Mutations in a minibinder against mimecan

The starting design was a 63-residue minibinder, modelled with its second helix, the following loop and its strands lying against the C-terminal region of mimecan. All structures and binding effects here were predicted rather than measured, and they may be mistaken.

Target sequence: DLPTCLLCVCLTGSVYCEETTIDSIPALPQETAYLYARFNKIKSIKTKDFADIQKATLKVIDLTGNLIEEIEDGAFSKLLLLEALLLAENRLTRIPALPPKLQLFNANNNRIKNKGIKANAFKKLNNLSYLYLTHNVLEKVPPQIPDTLRVLHLQFNNITSITDDTFCKANDTSYIRDCMDEIRMEGNPIILAKFPNSFICLKMLPFGRYY

Starting binder: EKEVKELTAEDLENNPELKKEYERFYDVLQEILSLAPNQEKFIMRFEFDGELYQQPVEKKKKN

Modelled complex:
């Protein structure tokens, strides 16, 4: 195996393995905080891929534009200080277990379906501010969206309906999503005006089709 | 990534199709506001002809 910093560019806590045709996560320097390995040939993520790093250093992992279809249980969730995980433009059908301090999760342009999202997938992510799920095959909005969310992108899915508990609390009309700045639902087969009670807790209506 | 523009009266005067879309959406917004007992205004935000527009809108008073 070639040393990672001969194959990739390594700069002060960052590893850049962009478009290098690698098919696996390279061995990372122990103090790596930022990994960018976009547009490669990685097909799966295994727990051993991060075994050699100091466990508390990774803050950002960007694997946009790979061929990822399988992620071993626990591969990302043990990265306890991870703040951003970008998995856009891959082949995922499921969302992996996510680490507790995650602020940004991007899985745009995958093949994620609702049964690939555990009911509690986002419930305890008390730092999650940005959730990007554009261009997937969702038929429903994911459940238990955390109160901290500021941006939710669901454009270009197959969502047909929402309920009074999707964004709001049907049994508590005083509930307001104070942090929510933007919800996008364009490109879904849904007429949003059919569900007016679903938006009473929002300061801005979702973008989407109303009539 | 798209910039959101504040909707002006000039925009509505200069574009009848934009005005028609605004009026349809305004009616939907007022219906939703009537169901929201703890809110008196929303940000009205919609897309027209590739542009994103917004305007604060207050709950309409009953006559």
């Amino acid at each position: 195996d070639l040393p990672t910093c001969l194959l990739c560019v390594c700069l002060t806590g960052s590893v850049y393995c962009e478009e290098t045709t690698i098919d696996s996560i390279p061995a990372l320097p122990q103090e790596t905080a930022y990994l960018y390995a976009r547009f490669n040939k990685i097909k799966s993520i295994k727990t051993k891929d991060f075994a050699d790093i100091q466990k508390a250093t990774l803050k950002v992992i960007d694997l946009t534009g790979n061929l990822i279809e399988e992620i071993e249980d626990g591969a990302f969730s043990k990265l306890l200080l991870l703040e951003a995980l970008l998995l856009a433009e891959n082949r995922l059908t499921r969302i992996p277990a996510l680490p507790p301090k995650l602020q940004l999760f991007n899985a745009n342009n995958n093949r994620i379906k609702n049964k690939g999202i555990k009911a509690n997938a986002f419930k305890k992510l008390n730092n999650l501010s940005y959730l990007y799920l554009t261009h997937n095959v969702l038929e429903k909005v994911p459940p238990q969206i955390p109160d901290t969310l500021r941006v939710l992108h669901l454009q270009f899915n197959n969502i047909t309906s929402i309920t009074d508990d999707t964004f709001c609390k049907a049994n508590d009309t005083s509930y307001i999503r104070d942090c929510m700045d933007e919800i996008r639902m364009e490109g879904n087969p849904i007429i949003l005006a059919k569900f007016p009670n679903s938006f009473i807790c929002l300061k801005m209506l979702p973008f989407g089709r109303y009539y | 990534e798209k910039e959101v523009k504040e909707l002006t009266a000039e925009d509505l005067e200069n574009n009848p199709e934009l005005k028609k879309e605004y009026e349809r959406f305004y009616d939907v917004l007022q219906e939703i506001l009537s169901l929201a007992p703890n809110q008196e205004k929303f940000i009205m935000r919609f897309e027209f002809d590739g542009e994103l527009y917004q305007q604060p809108v207050e709950k309409k008073k009953k006559n």

Along helix 2, binder residues E21, R24, F25 and V28 met the target's Y210 and Y211, while L29, I32 and L35 covered a hydrophobic patch formed by target P196, F199 and L205. In the binder's loop, Q39 hydrogen-bonded to the target backbone at I200 and L202. On strand 1, the backbone of binder I43 paired with that of target K203, and binder F42 rested on target L205. Each candidate was made from the best design so far and compared with it.

1. Under L29V, the interface with the target was predicted to become stronger. The shorter helix residue still reached target L205, although binder I32 lost that contact. Strand 1 gained hydrogen bonds from I43 to the backbone of target L205 and from R45 to that of target D181, so less bulk may have let the strand settle closer. L29V was kept.

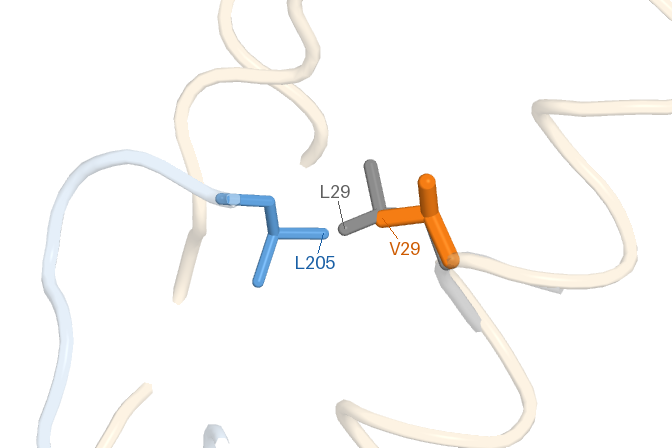
L29V beside target L205, with the old side chain in gray, the new one in orange and the target in blue. These views use one predicted model apiece and draw its polar contacts as dashes; the discussion ignores those that don't recur across predictions.

2. The Q39G variant's predicted affinity for the target decreased. Glutamine had lain against target I176 and hydrogen-bonded to the backbone of I200 and L202, whereas glycine made no lasting contact. The strand bonds gained with L29V also disappeared. The loop had probably lost an anchor while becoming more flexible, and Q39 stayed.

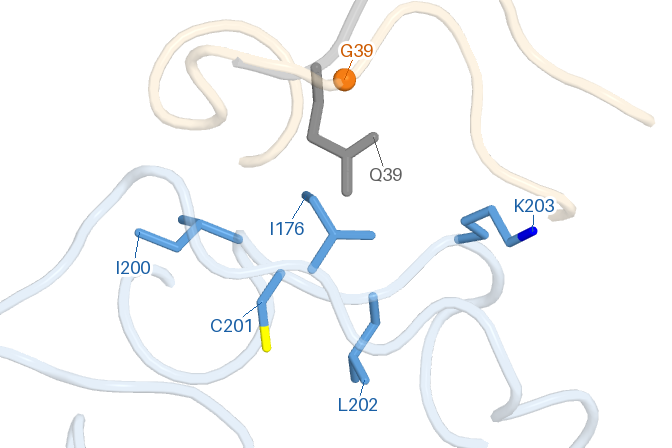
Q39G with target I176 and I200 through K203.

3. When E21D and V28A went into the binder, computed affinity fell. Aspartate preserved the hydrogen bond to target Y211, but alanine gave up valine's contacts with target Y210 and Y211 and only grazed A193. That lost hydrophobic cover seemed the likelier cause, though the mutations were not tested separately. Neither was kept.

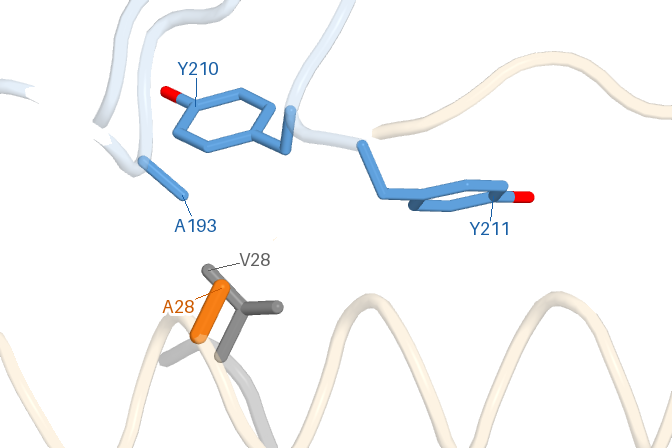
V28A with target A193, Y210 and Y211.

4. With K2R and F25V in place, the target was predicted to be engaged better than by the best design so far. Valine maintained phenylalanine's contact with target Y210. Along the helix, V28 traded target Y210 for A193, E31 reached target P196 and I32 reached target I200, while binder E21 and N38 lost hydrogen bonds. K2 had no regular partner, and R2 sat near the similarly charged target R184, hardly an obvious benefit. Helix repacking was a plausible explanation, but neither mutation could be credited alone. Both were carried forward.

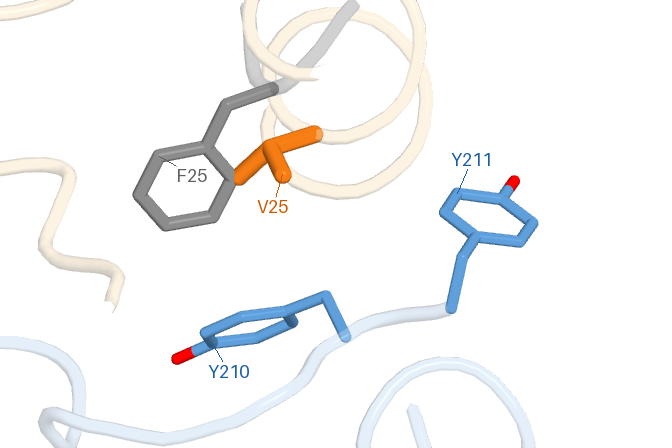
F25V with target Y210 and Y211.

5. According to the structural model, Q39V decreased binding. Valine's side chain cannot form hydrogen bonds, so the links to the backbone of target I200 and L202 gave way to glancing contacts with I176 and I200. Together with Q39G, this suggested that the site needed glutamine's reach and polar tip. The mutation was dropped.

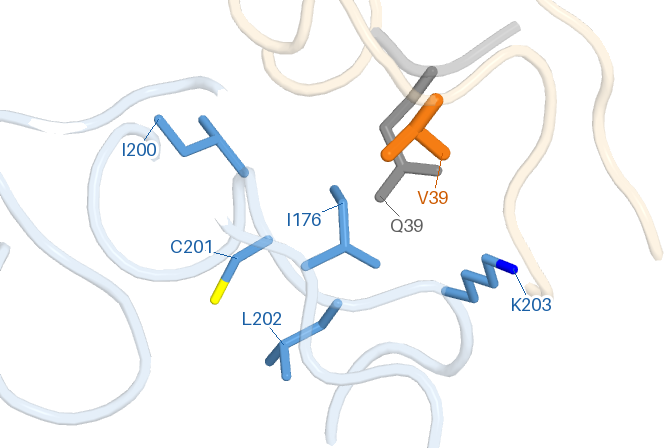
Q39V with target I176 and I200 through K203.

6. Under L35H and A36F, the predicted interface became far weaker. Leucine had covered target P196 and alanine had fitted against target I200, but the variant could not be placed reliably, leaving no new contacts to interpret. A bulky ring might have crowded the start of the loop, although histidine could also have contributed. Both were discarded.

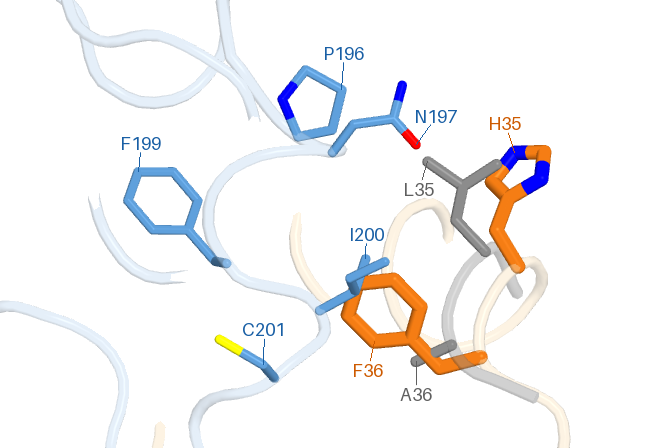
L35H and A36F laid onto the earlier design's pose, with target P196, N197, F199, I200 and C201.

7. The F46N variant's computed affinity decreased. In the best design so far, this strand 1 phenylalanine lay against target Y210, while the smaller, polar asparagine merely brushed target F207. Neighbouring binder E47 also lost its backbone bond to target G208, suggesting that the ring helped hold this end of the strand in place. F46 stayed.

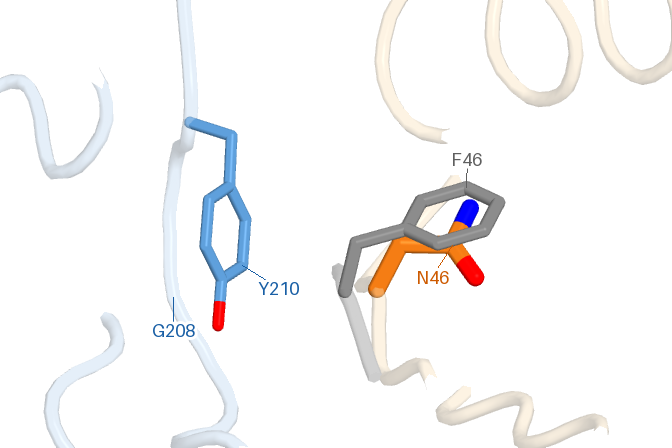
F46N with target G208 and Y210.

8. When E47R was put into the binder, predicted affinity fell. Arginine formed a salt bridge with target E186, which glutamate had also touched, but it came close to the positive target R184 and lacked the backbone bond to G208. Other contacts shifted too, with binder V4 leaving target F207. The salt bridge apparently did not repay these costs, so E47 remained.

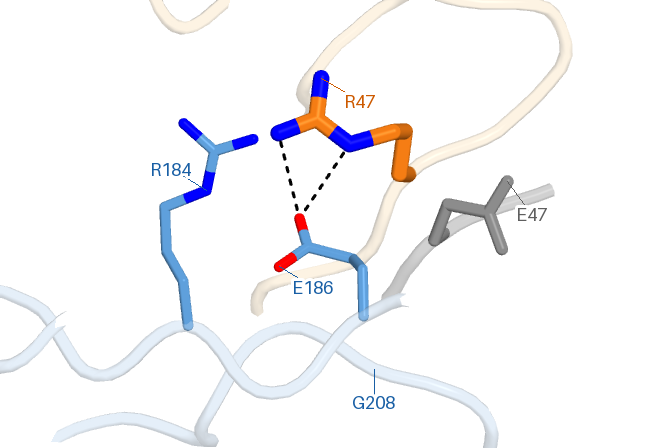
E47R with target R184, E186 and G208.

9. With F42A in place, the modelled binder engaged the target far better than the best design so far did. Phenylalanine had touched target L202, K203 and L205, and alanine retained only L205. Meanwhile, binder I32 moved from target I200 to L205, and binder N38 gained a hydrogen bond to the backbone of target S174. Despite its contacts, the large ring may have kept the loop and strand from seating comfortably. F42A was carried forward.

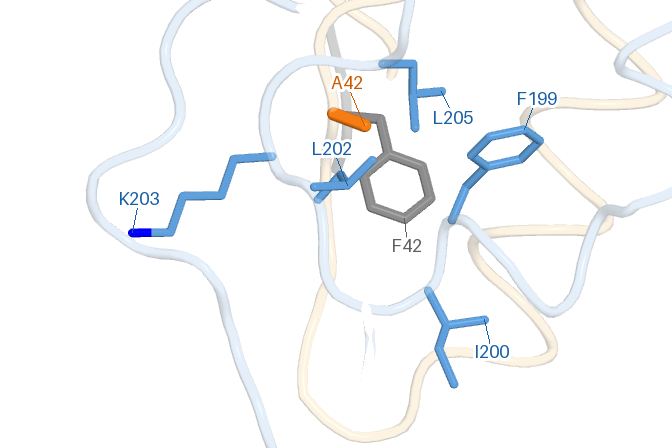
F42A with target F199, I200, L202, K203 and L205.

10. According to the structural model, F46Q greatly decreased binding. The ring that had met target Y210 was gone, and no dependable bound arrangement emerged. As with asparagine, a polar amide appeared to be a poor substitute for phenylalanine, and the mutation was dropped.

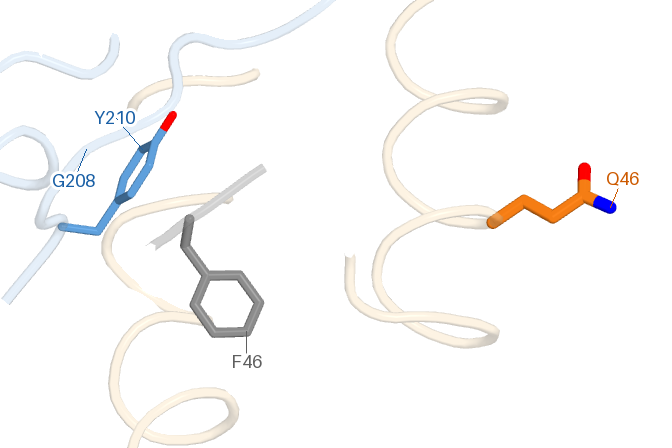
F46Q laid onto the earlier design's pose, with target G208 and Y210.

11. Under N38K, the predicted interface became neither appreciably stronger nor weaker. Lysine lost the hydrogen bond to the backbone of target S174 but still lay along S174 and I176. That loop bond therefore looked dispensable, and unlikely to explain the gain from F42A by itself. N38 was retained.

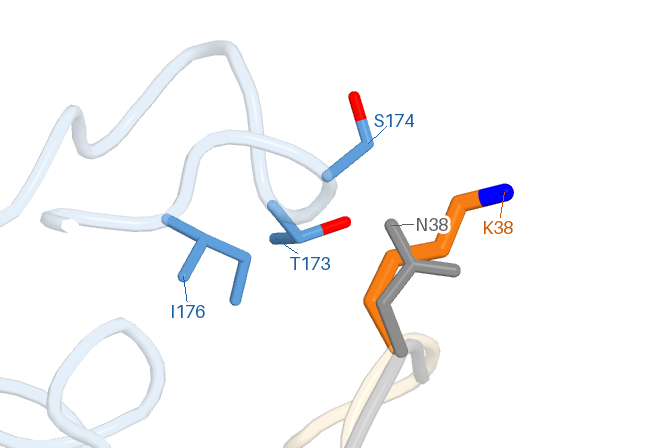
N38K with target T173, S174 and I176.

12. The L35K variant's expected affinity was roughly maintained. At the end of helix 2, leucine's contact with target P196 gave way to light touches on N197 and I200, and binder I32 shifted from target L205 to I200. Position 35 seemed peripheral enough to accept a flexible, charged side chain, but without a gain the mutation was not adopted.

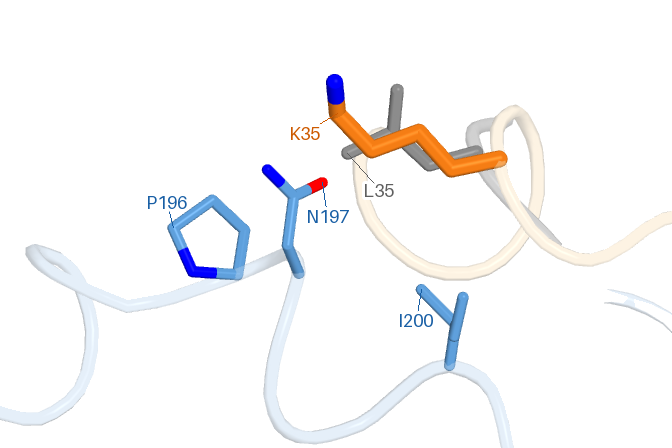
L35K with target P196, N197 and I200.

13. When I43T went into the binder, computed affinity held about steady. Threonine preserved the backbone bonds to target K203 and L205 and the contact with M204. Like isoleucine, it is beta-branched and suits a strand, which probably made the exchange easy. The best design so far kept I43.

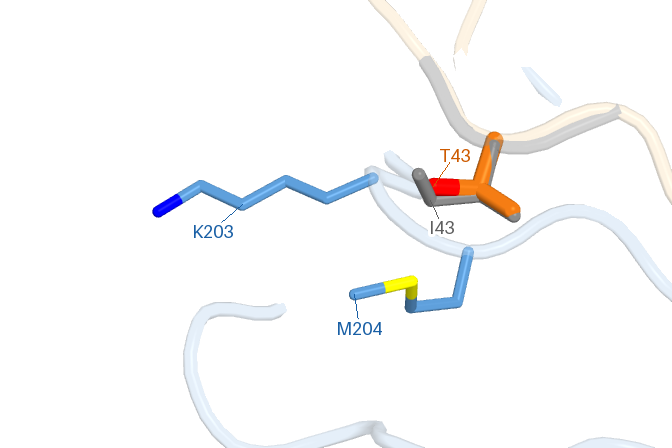
I43T with target K203 and M204.

14. With A36K in place, the target was predicted to be engaged worse than by the best design so far. Lysine still touched target I200 and added a hydrogen bond to the backbone of L202. However, binder Q39 lost its bond to target I200, and binder N38 left target S174. The longer side chain seemed to disturb its neighbours in the loop, and A36 stayed.

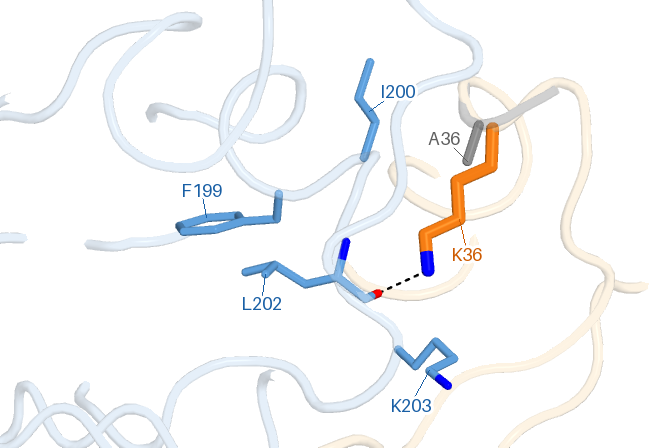
A36K with target F199, I200, L202 and K203.

15. According to the structural model, E31R and I43R together sharply decreased binding. The mutated residues' own contacts did not explain this: R31 stayed on target P196 and added a hydrogen bond to N197, while R43 preserved the strand pairing and the contact with target M204. Elsewhere, binder E21 gained hydrogen bonds, but V28, V29 and I32 lost contact with target Y211, L205 and P196, respectively. The helix may have loosened, though neither arginine could be singled out. Both were rejected.

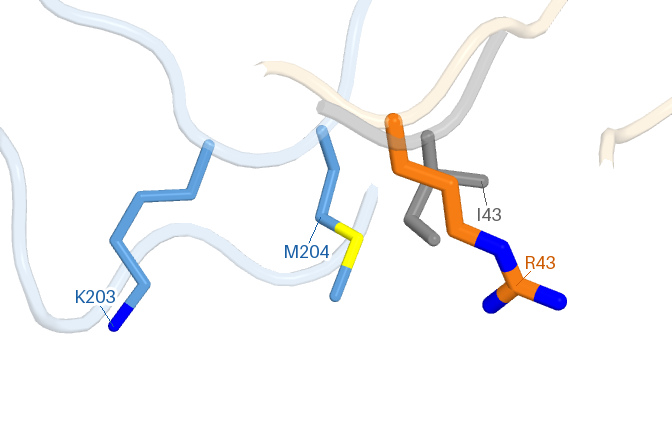
I43R with target K203 and M204.

16. Under F46Y and E47S, the computed interface became much weaker. Tyrosine still met target Y210. Serine kept the backbone pairing with target G208 and bonded further to it, but left E186, while binder I32 lost target L205. These modest changes did not account for so large a drop, which could have come from either mutation or both. Neither was kept.

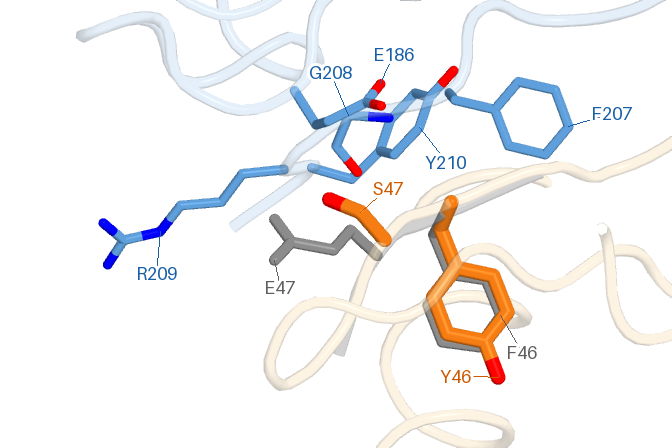
F46Y and E47S with target E186 and F207 through Y210.

The best design overall was candidate 9, carrying K2R, F25V, L29V and F42A. It was predicted to bind far better than the starting design, and its interface was modelled with confidence.

Final binder: EREVKELTAEDLENNPELKKEYERVYDVVQEILSLAPNQEKAIMRFEFDGELYQQPVEKKKKN

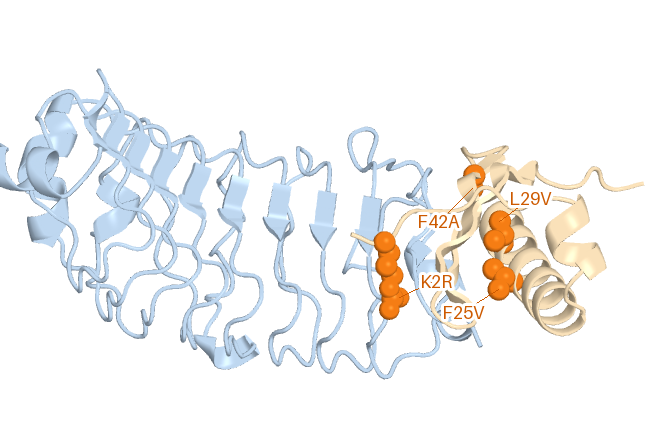
The final complex, with mimecan in pale blue, the binder in pale orange and the side chains that differ from the start as orange spheres.

For a binder to this face of mimecan, the predictions favored compact hydrophobic side chains around target L205, Y210 and Y211: valines at binder positions 25, 28 and 29, and especially alanine at 42, with I32 covering target P196 and F199. The evidence was cleanest at 29 and 42, where the mutations were made alone. They also favored glutamine at binder 39 to reach the backbone of target I200 and L202, a small residue at 36, and phenylalanine at 46 against target Y210. Binder positions 43 and 47 supplied backbone pairing with target K203, L205 and G208, with isoleucine or threonine suiting 43 and glutamate faring best at 47. Lysine was tolerated at binder 35 or 38.

The predictions argued against shortening binder Q39, enlarging A36, placing a polar amide at 46 or reversing the charge at 47. They also disfavored the pairs E21D with V28A, E31R with I43R, and F46Y with E47S. An added hydrogen bond or salt bridge did not ensure better predicted binding, and a close fit of helix, loop and strand together appeared to matter more.